How can a small helical protein cover a surface where aromatic and aliphatic side chains lie among charges of both signs? It must pack against the nonpolar groups while finding partners for the polar ones it takes away from water. That was the problem posed by a site spanning strands and helices of an archaeal DUF4258 domain-containing protein.

Target sequence: MNIRLSQETPKGKYLEVDCENQLVQIIFTWHSLDAIEDYEMTLENILNYLLYPEEVVKGHANRYIAHRRLNHHLARVVYEYDGRNVIVITFYISYVNRYFREGKYEDKILS

Starting minibinder, 80 residues: MTIREYILAAYEEAKSLDSEKEISEYIREAAHILYEYVTSNPGDYSKEEAEARGYELYKAMKKLIYIDDDSALIELLRLV

The predicted pose of the binder on its target:
């Protein structure tokens, strides 16, 4: 995956990412960027979890949560759609035994 | 469970933990869960108002990491 464009906007950081012969438009809200910093992770770490999850579960309302296992911990990337844009709402770390299901995909960002 | 009830339950759970590391990890996770809930359940707030409110609550919730007195909790509860 390759970040083709990165711009700051009023909503947060806008990215265009080339991945799997697809162009993905992503906005990281300012809150989600704070979350990444809080966990001392990188934007590229979260992009990897978002685009290559081991499962995706439904969250509240129109949201989805991408899961990636980090040993016995679980990365949870909360996102929603605004048109073509994938909006990363927040990110946090929890535990595999609490939220990890059966590796099913309620949504796929990459087709 | 109401936002107020969630905050009180999370505070009591954090007080039961043995180390500053465990407390900070728990509160951090709880703050993000609170943010996600508030922004996805706006009620009478607009989407923009719910976002601003969620961010305000998230910041106030993180202050509970320093649970050596109730001042941060009292401040947080006044917001809900």
């Amino acid at each position: 995956m390759n970040i083709r464009l990165s711009q700051e906007t009023p909503k947060g950081k806008y990215l265009e990412v080339d991945c799997e012969n697809q162009l993905v438009q992503i906005i990281f809200t300012w809150h989600s960027l704070d979350a990444i910093e809080d966990y001392e992770m990188t934007l590229e770490n979260i992009l990897n979890y978002l685009l290559y999850p081991e499962e995706v579960v439904k969250g509240h309302a129109n949201r989805y949560i991408a899961h990636r296992r980090l040993n016995h911990h679980l990365a949870r990337v909360v996102y929603e759609y605004d048109g073509r844009n994938v909006i990363v709402i927040t990110f946090y770390i929890s535990y595999v035994n609490r939220y990890f299901r059966e590796g099913k995909y309620e949504d796929k960002i990459l087709s | 469970m109401t936002i107020r009830e969630y905050i009180l339950a999370a505070y009591e759970e954090a007080k039961s933990l043995d180390s500053e590391k465990e407390i900070s990890e728990y509160i951090r996770e709880a703050a993000h869960i609170l943010y996600e809930y508030v922004t996805s359940n706006p009620g009478d707030y607009s989407k923009e108002e719910a976002e601003a409110r969620g961010y305000e609550l998230y910041k106030a919730m993180k202050k509970l990491i320093y649970i050596d007195d109730d001042s941060a909790l009292i401040e947080l509860l006044r917001l809900v």

All structures and mutational effects described here came from computation, and none was measured experimentally. Each mutant was made from, and compared with, the best binder so far, called the working design.

## Glu25Val

Glu25Val, in binder helix 2, was predicted to bind worse and was dropped. The glutamate had only grazed target Tyr95, whereas valine packed against it, and binder Glu29 gained a hydrogen bond to target Tyr99. These contacts did not explain the decline.

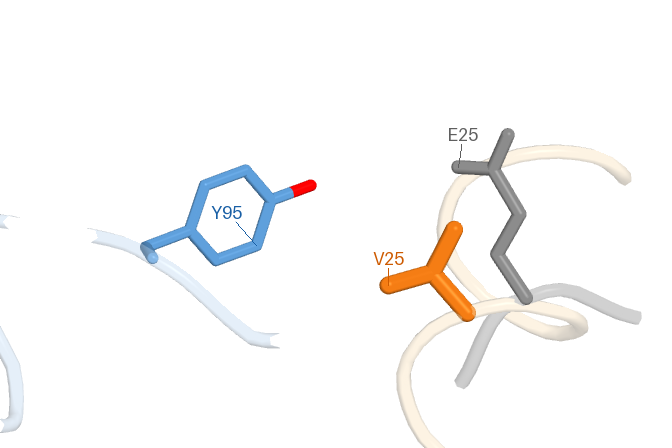
Glu25Val beside target Tyr95, with the old side chain in gray, the new one in orange and the target residue in blue. Only one of the repeated predictions is pictured each time, with dashes for its possible hydrogen bonds; some don't hold up in repeat predictions, and the text doesn't count them.

## Tyr55Glu

With Tyr55Glu, in helix 3, the binder was predicted to bind far better, and this became the working design. Tyrosine had hydrogen-bonded to target Asp34; glutamate bonded to target His31 instead. A carboxylate is a good acceptor for a histidine NH, which may have made this the more favorable pairing.

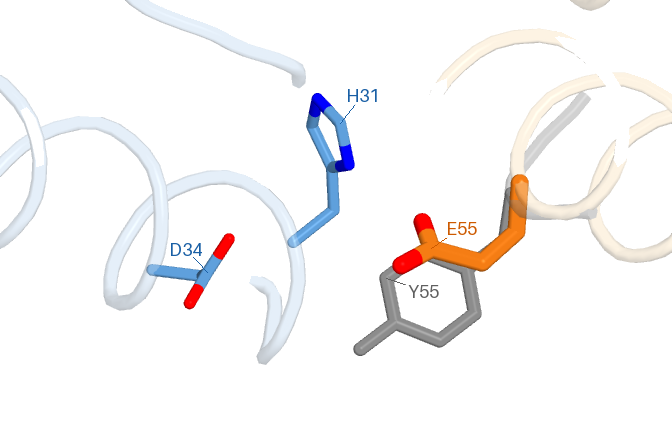
Tyr55Glu with target His31 and Asp34.

## Glu29Tyr

The helix 2 mutant Glu29Tyr was predicted to bind far worse. Glutamate had packed against target Tyr92 and Ser94, hydrogen-bonded to that serine and formed a salt bridge with target Arg98. The mutant could not be placed reliably, but lost charge and added bulk were both plausible causes. Glu29 stayed.

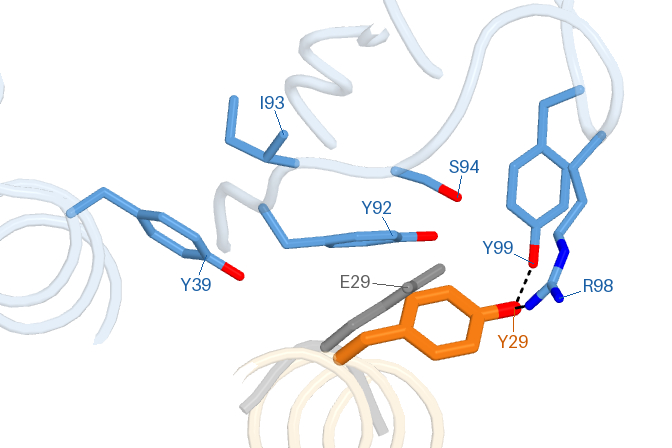
Glu29Tyr among target residues including Tyr92, Ser94 and Arg98.

## Glu75Ala

Glu75Ala, in helix 4, left predicted binding essentially unchanged and was not kept. Neither side chain made steady contact with the target.

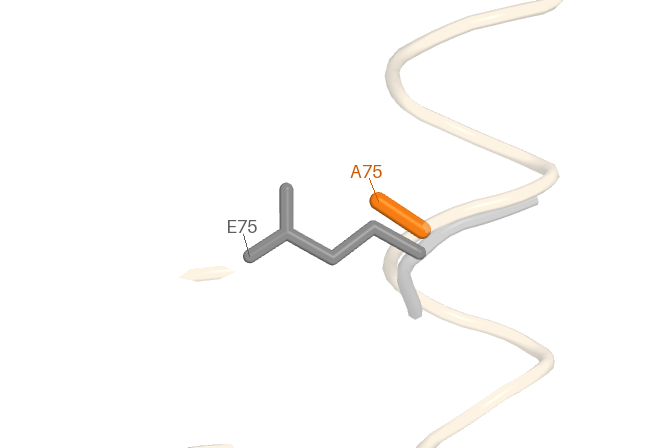
Glu75Ala, with no target residue near enough to draw.

## Tyr11Arg

Much worse binding was predicted for Tyr11Arg, in helix 1, and it was rejected. Tyrosine had made no lasting target contact, yet the mutant had no dependable bound arrangement. The interface offered no explanation; perhaps arginine disturbed the binder's own fold.

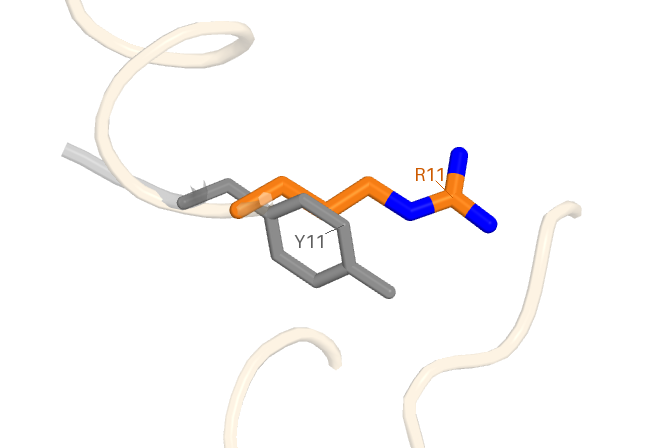
Tyr11Arg laid onto the earlier design's pose, with no target residue nearby.

## Glu25Leu

Glu25Leu was predicted to bind better and joined Glu55 in the working design. Where glutamate had brushed target Tyr95, leucine packed against target His73, Ile93 and Tyr95. Since valine had engaged only Tyr95 and fared worse, the benefit probably required a nonpolar side chain long enough to reach His73 and Ile93.

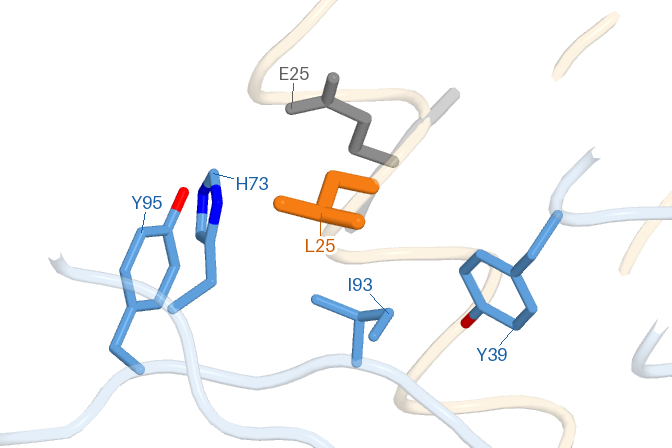
Glu25Leu with target Tyr39, His73, Ile93 and Tyr95.

## Tyr26Phe + Arg28Ala

The helix 2 double mutant Tyr26Phe + Arg28Ala was predicted to bind about equally well and was set aside. Either ring at position 26 only skimmed target Arg98. Alanine gave up arginine's salt bridge to target Asp38 and most of its packing against target Tyr39. Those contacts may have been dispensable, although the two mutations could have offset each other.

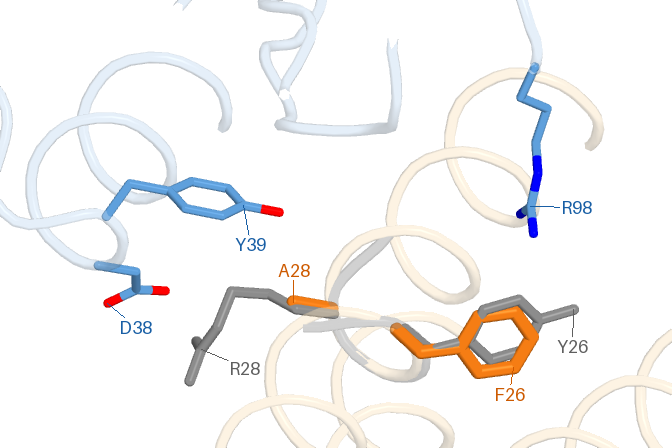
Tyr26Phe + Arg28Ala with target Asp38, Tyr39 and Arg98.

## Glu29Leu

For Glu29Leu the prediction was far worse binding, so glutamate remained. No trustworthy model of the complex emerged. Leucine is close to glutamate in size but cannot reproduce its bonds to target Ser94 and Arg98, suggesting that bulk alone had not been tyrosine's problem.

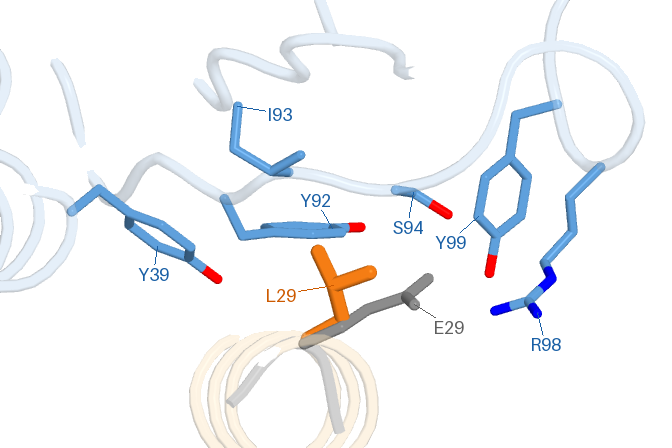
Glu29Leu laid onto the earlier design's pose, near target Tyr92, Ser94 and Arg98.

## Glu29Arg

Glu29Arg was also predicted to bind far worse and was discarded. Its placement was again uncertain, but the old arrangement would have put a positive charge beside target Arg98. Aromatic, aliphatic and basic replacements had all fared badly, pointing to a need for the carboxylate.

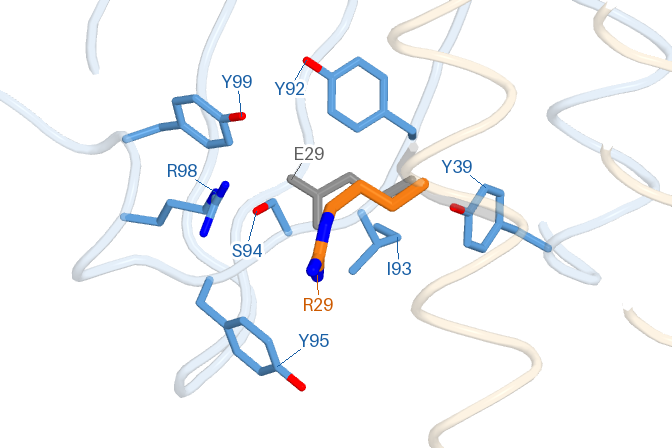
Glu29Arg with target residues including Tyr92, Ser94 and Arg98.

## Ile33Val

Predicted binding hardly moved with Ile33Val, in helix 2, and isoleucine was retained. The smaller valine still packed against target Tyr92. Binder Tyr26 gained packing against target Arg98, and binder Glu29 a hydrogen bond to target Tyr99, without net benefit.

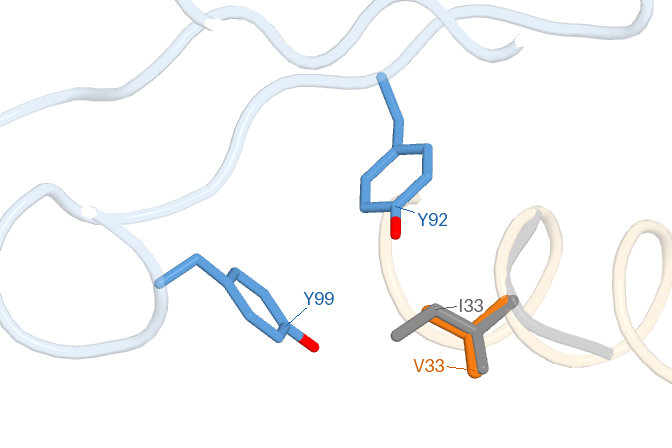
Ile33Val with target Tyr92 and Tyr99.

## Ser40Thr

Ser40Thr, in helix 2, was predicted to bind far worse and was dropped. Serine had rested against target Arg63, and threonine touched target His60 and Ala61 as well. However, binder Glu36 lost its hydrogen bond to His60 and its salt bridge to Arg63. The extra methyl group apparently crowded a polar network worth more than the added packing.

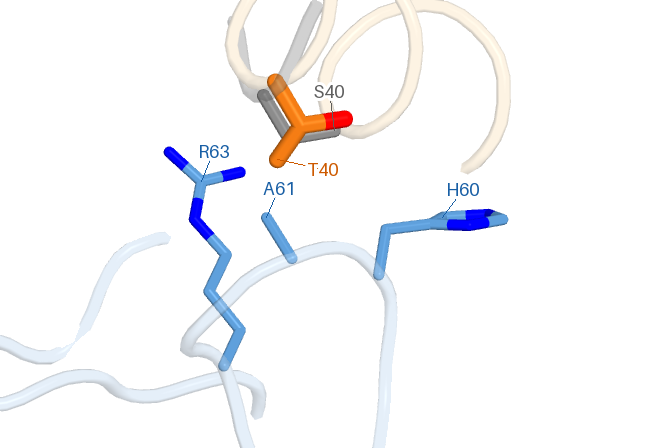
Ser40Thr with target His60, Ala61 and Arg63.

## His32Asn + Glu36Asp

The mutant His32Asn + Glu36Asp, both in helix 2, was predicted to bind better and became the working design. Asparagine preserved histidine's hydrogen bonds to target His31 and Thr90 and its packing against Tyr92, while losing target Ala35 and Tyr39. Aspartate kept the salt bridge and backbone hydrogen bond with target Arg63 and the packing against target Val78, but let go of His60.

Elsewhere, binder Arg28 gained packing against target Asp38, and binder Glu29 a backbone hydrogen bond with target Tyr39. Shorter side chains may have let the helix settle closer, though neither mutation could be credited alone.

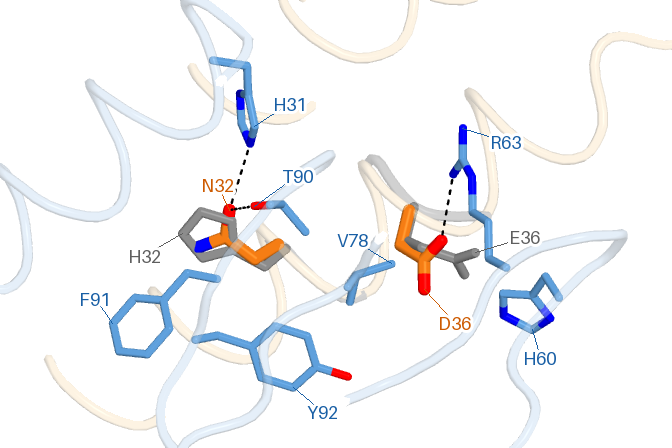
His32Asn + Glu36Asp with target residues including His31, His60, Arg63 and Thr90.

## Ile33Phe

Ile33Phe made no real difference to predicted binding and was not adopted. The ring packed against target His60 instead of Tyr92. Together with the valine result, this suggested that the position tolerated nonpolar side chains of several sizes.

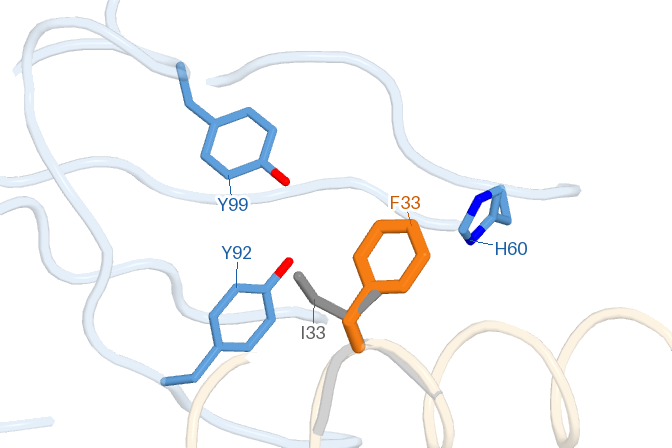
Ile33Phe with target His60, Tyr92 and Tyr99.

## Leu25Asp

The binder was predicted to bind far worse with Leu25Asp, so leucine stayed. Its packing against target His73 and Ile93 vanished, and aspartate found no steady partner. Binder Arg28 also lost its salt bridge to target Asp38, and binder Tyr37 its packing against target His60. A short, charged group was presumably ill suited to a patch that rewarded nonpolar reach.

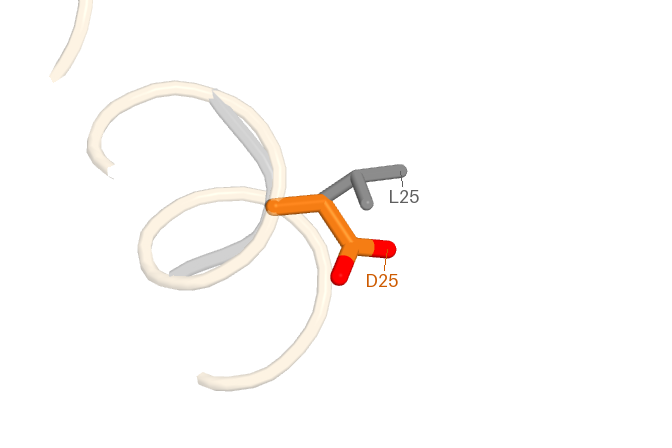
Leu25Asp with the old binder laid onto the new pose and no target residue close enough to draw.

## Tyr37Asn

Tyr37Asn, in helix 2, was predicted to bind much as before and was not carried forward. Packing against target His60 dwindled to a light touch, and binder Asp36 no longer packed against target Val78. Neither contact seemed decisive.

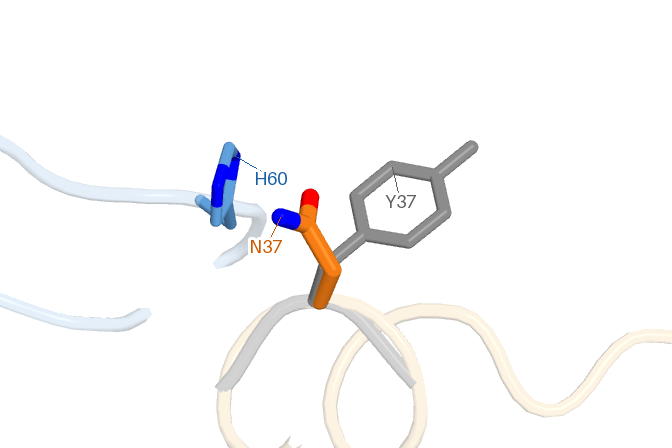
Tyr37Asn beside target His60.

## Lys62Arg

Lys62Arg, in helix 3, left predicted binding about level, and lysine was kept. Lysine had formed salt bridges with target Asp34 and Asp38, while arginine paired only with Asp38. Either positive group appeared adequate beside these acids.

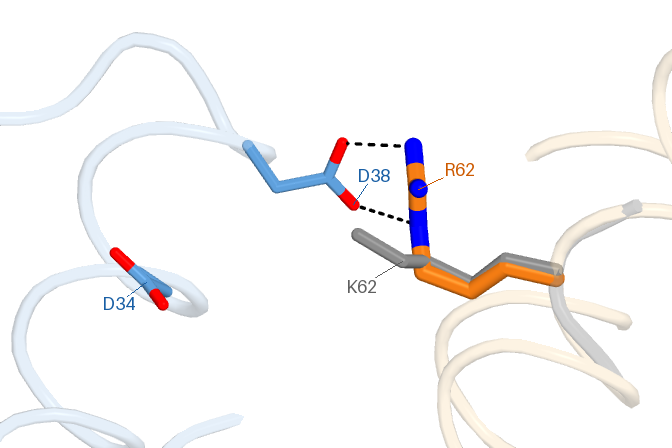
Lys62Arg with target Asp34 and Asp38.

## Ala9Glu

No appreciable change in binding was predicted for Ala9Glu, in helix 1, and it was left out. Neither residue engaged the target steadily.

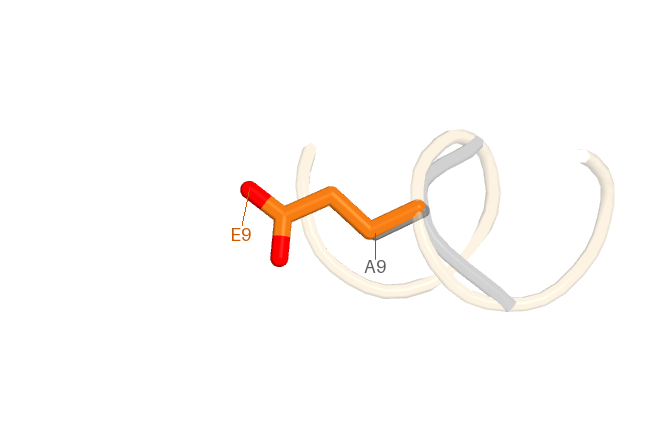
Ala9Glu, with no target residue within drawing range.

## Tyr35Asn

Tyr35Asn, in helix 2, was predicted to bind far worse and was rejected. The tyrosine had lain against target His31 and Ile89, and without it the binder could not be positioned with confidence. A small amide probably could not replace that broad packing surface.

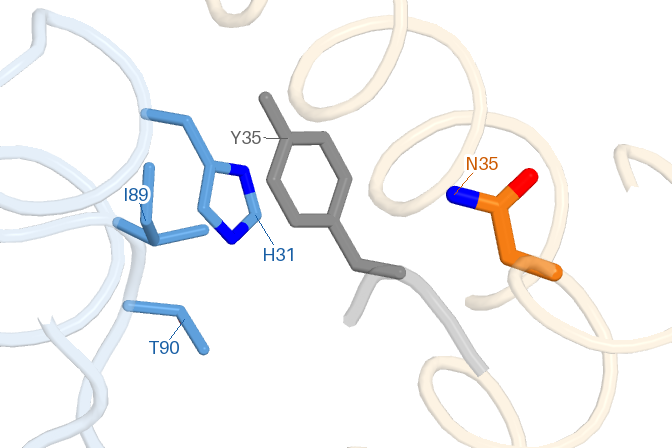
Tyr35Asn laid onto the earlier design's pose, with target His31, Ile89 and Thr90.

## What the target wanted

The best design carried Glu25Leu + His32Asn + Glu36Asp + Tyr55Glu. It was predicted to bind far better than the starting binder, with a confidently modelled interface.

Final sequence: MTIREYILAAYEEAKSLDSEKEISLYIREAANILYDYVTSNPGDYSKEEAEARGEELYKAMKKLIYIDDDSALIELLRLV

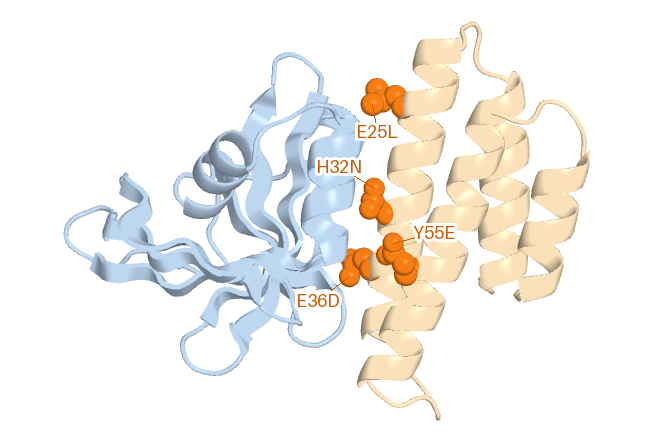
The whole final complex, with the target in pale blue, the binder in pale orange and the side chains changed from the start as orange spheres.

The predictions favored an interface carried by binder helix 2: leucine at 25 reaching target His73 and Ile93, glutamate at 29 pairing with target Ser94 and Arg98, and tyrosine at 35 covering target His31 and Ile89. They also preferred the compact pair Asn32 and Asp36, the first bonded to target His31 and Thr90, the second to target Arg63. On helix 3, they favored glutamate at 55 facing target His31, despite the like charge of target Asp34 nearby, and accepted lysine or arginine at 62. Binder positions 33 and 37 were forgiving.

The changes to avoid, by the same predictions, were removing the carboxylate at 29 or the ring at 35, placing a short or acidic side chain at 25, branching the serine at 40, and putting arginine at 11, even though that position had no steady contact with the target.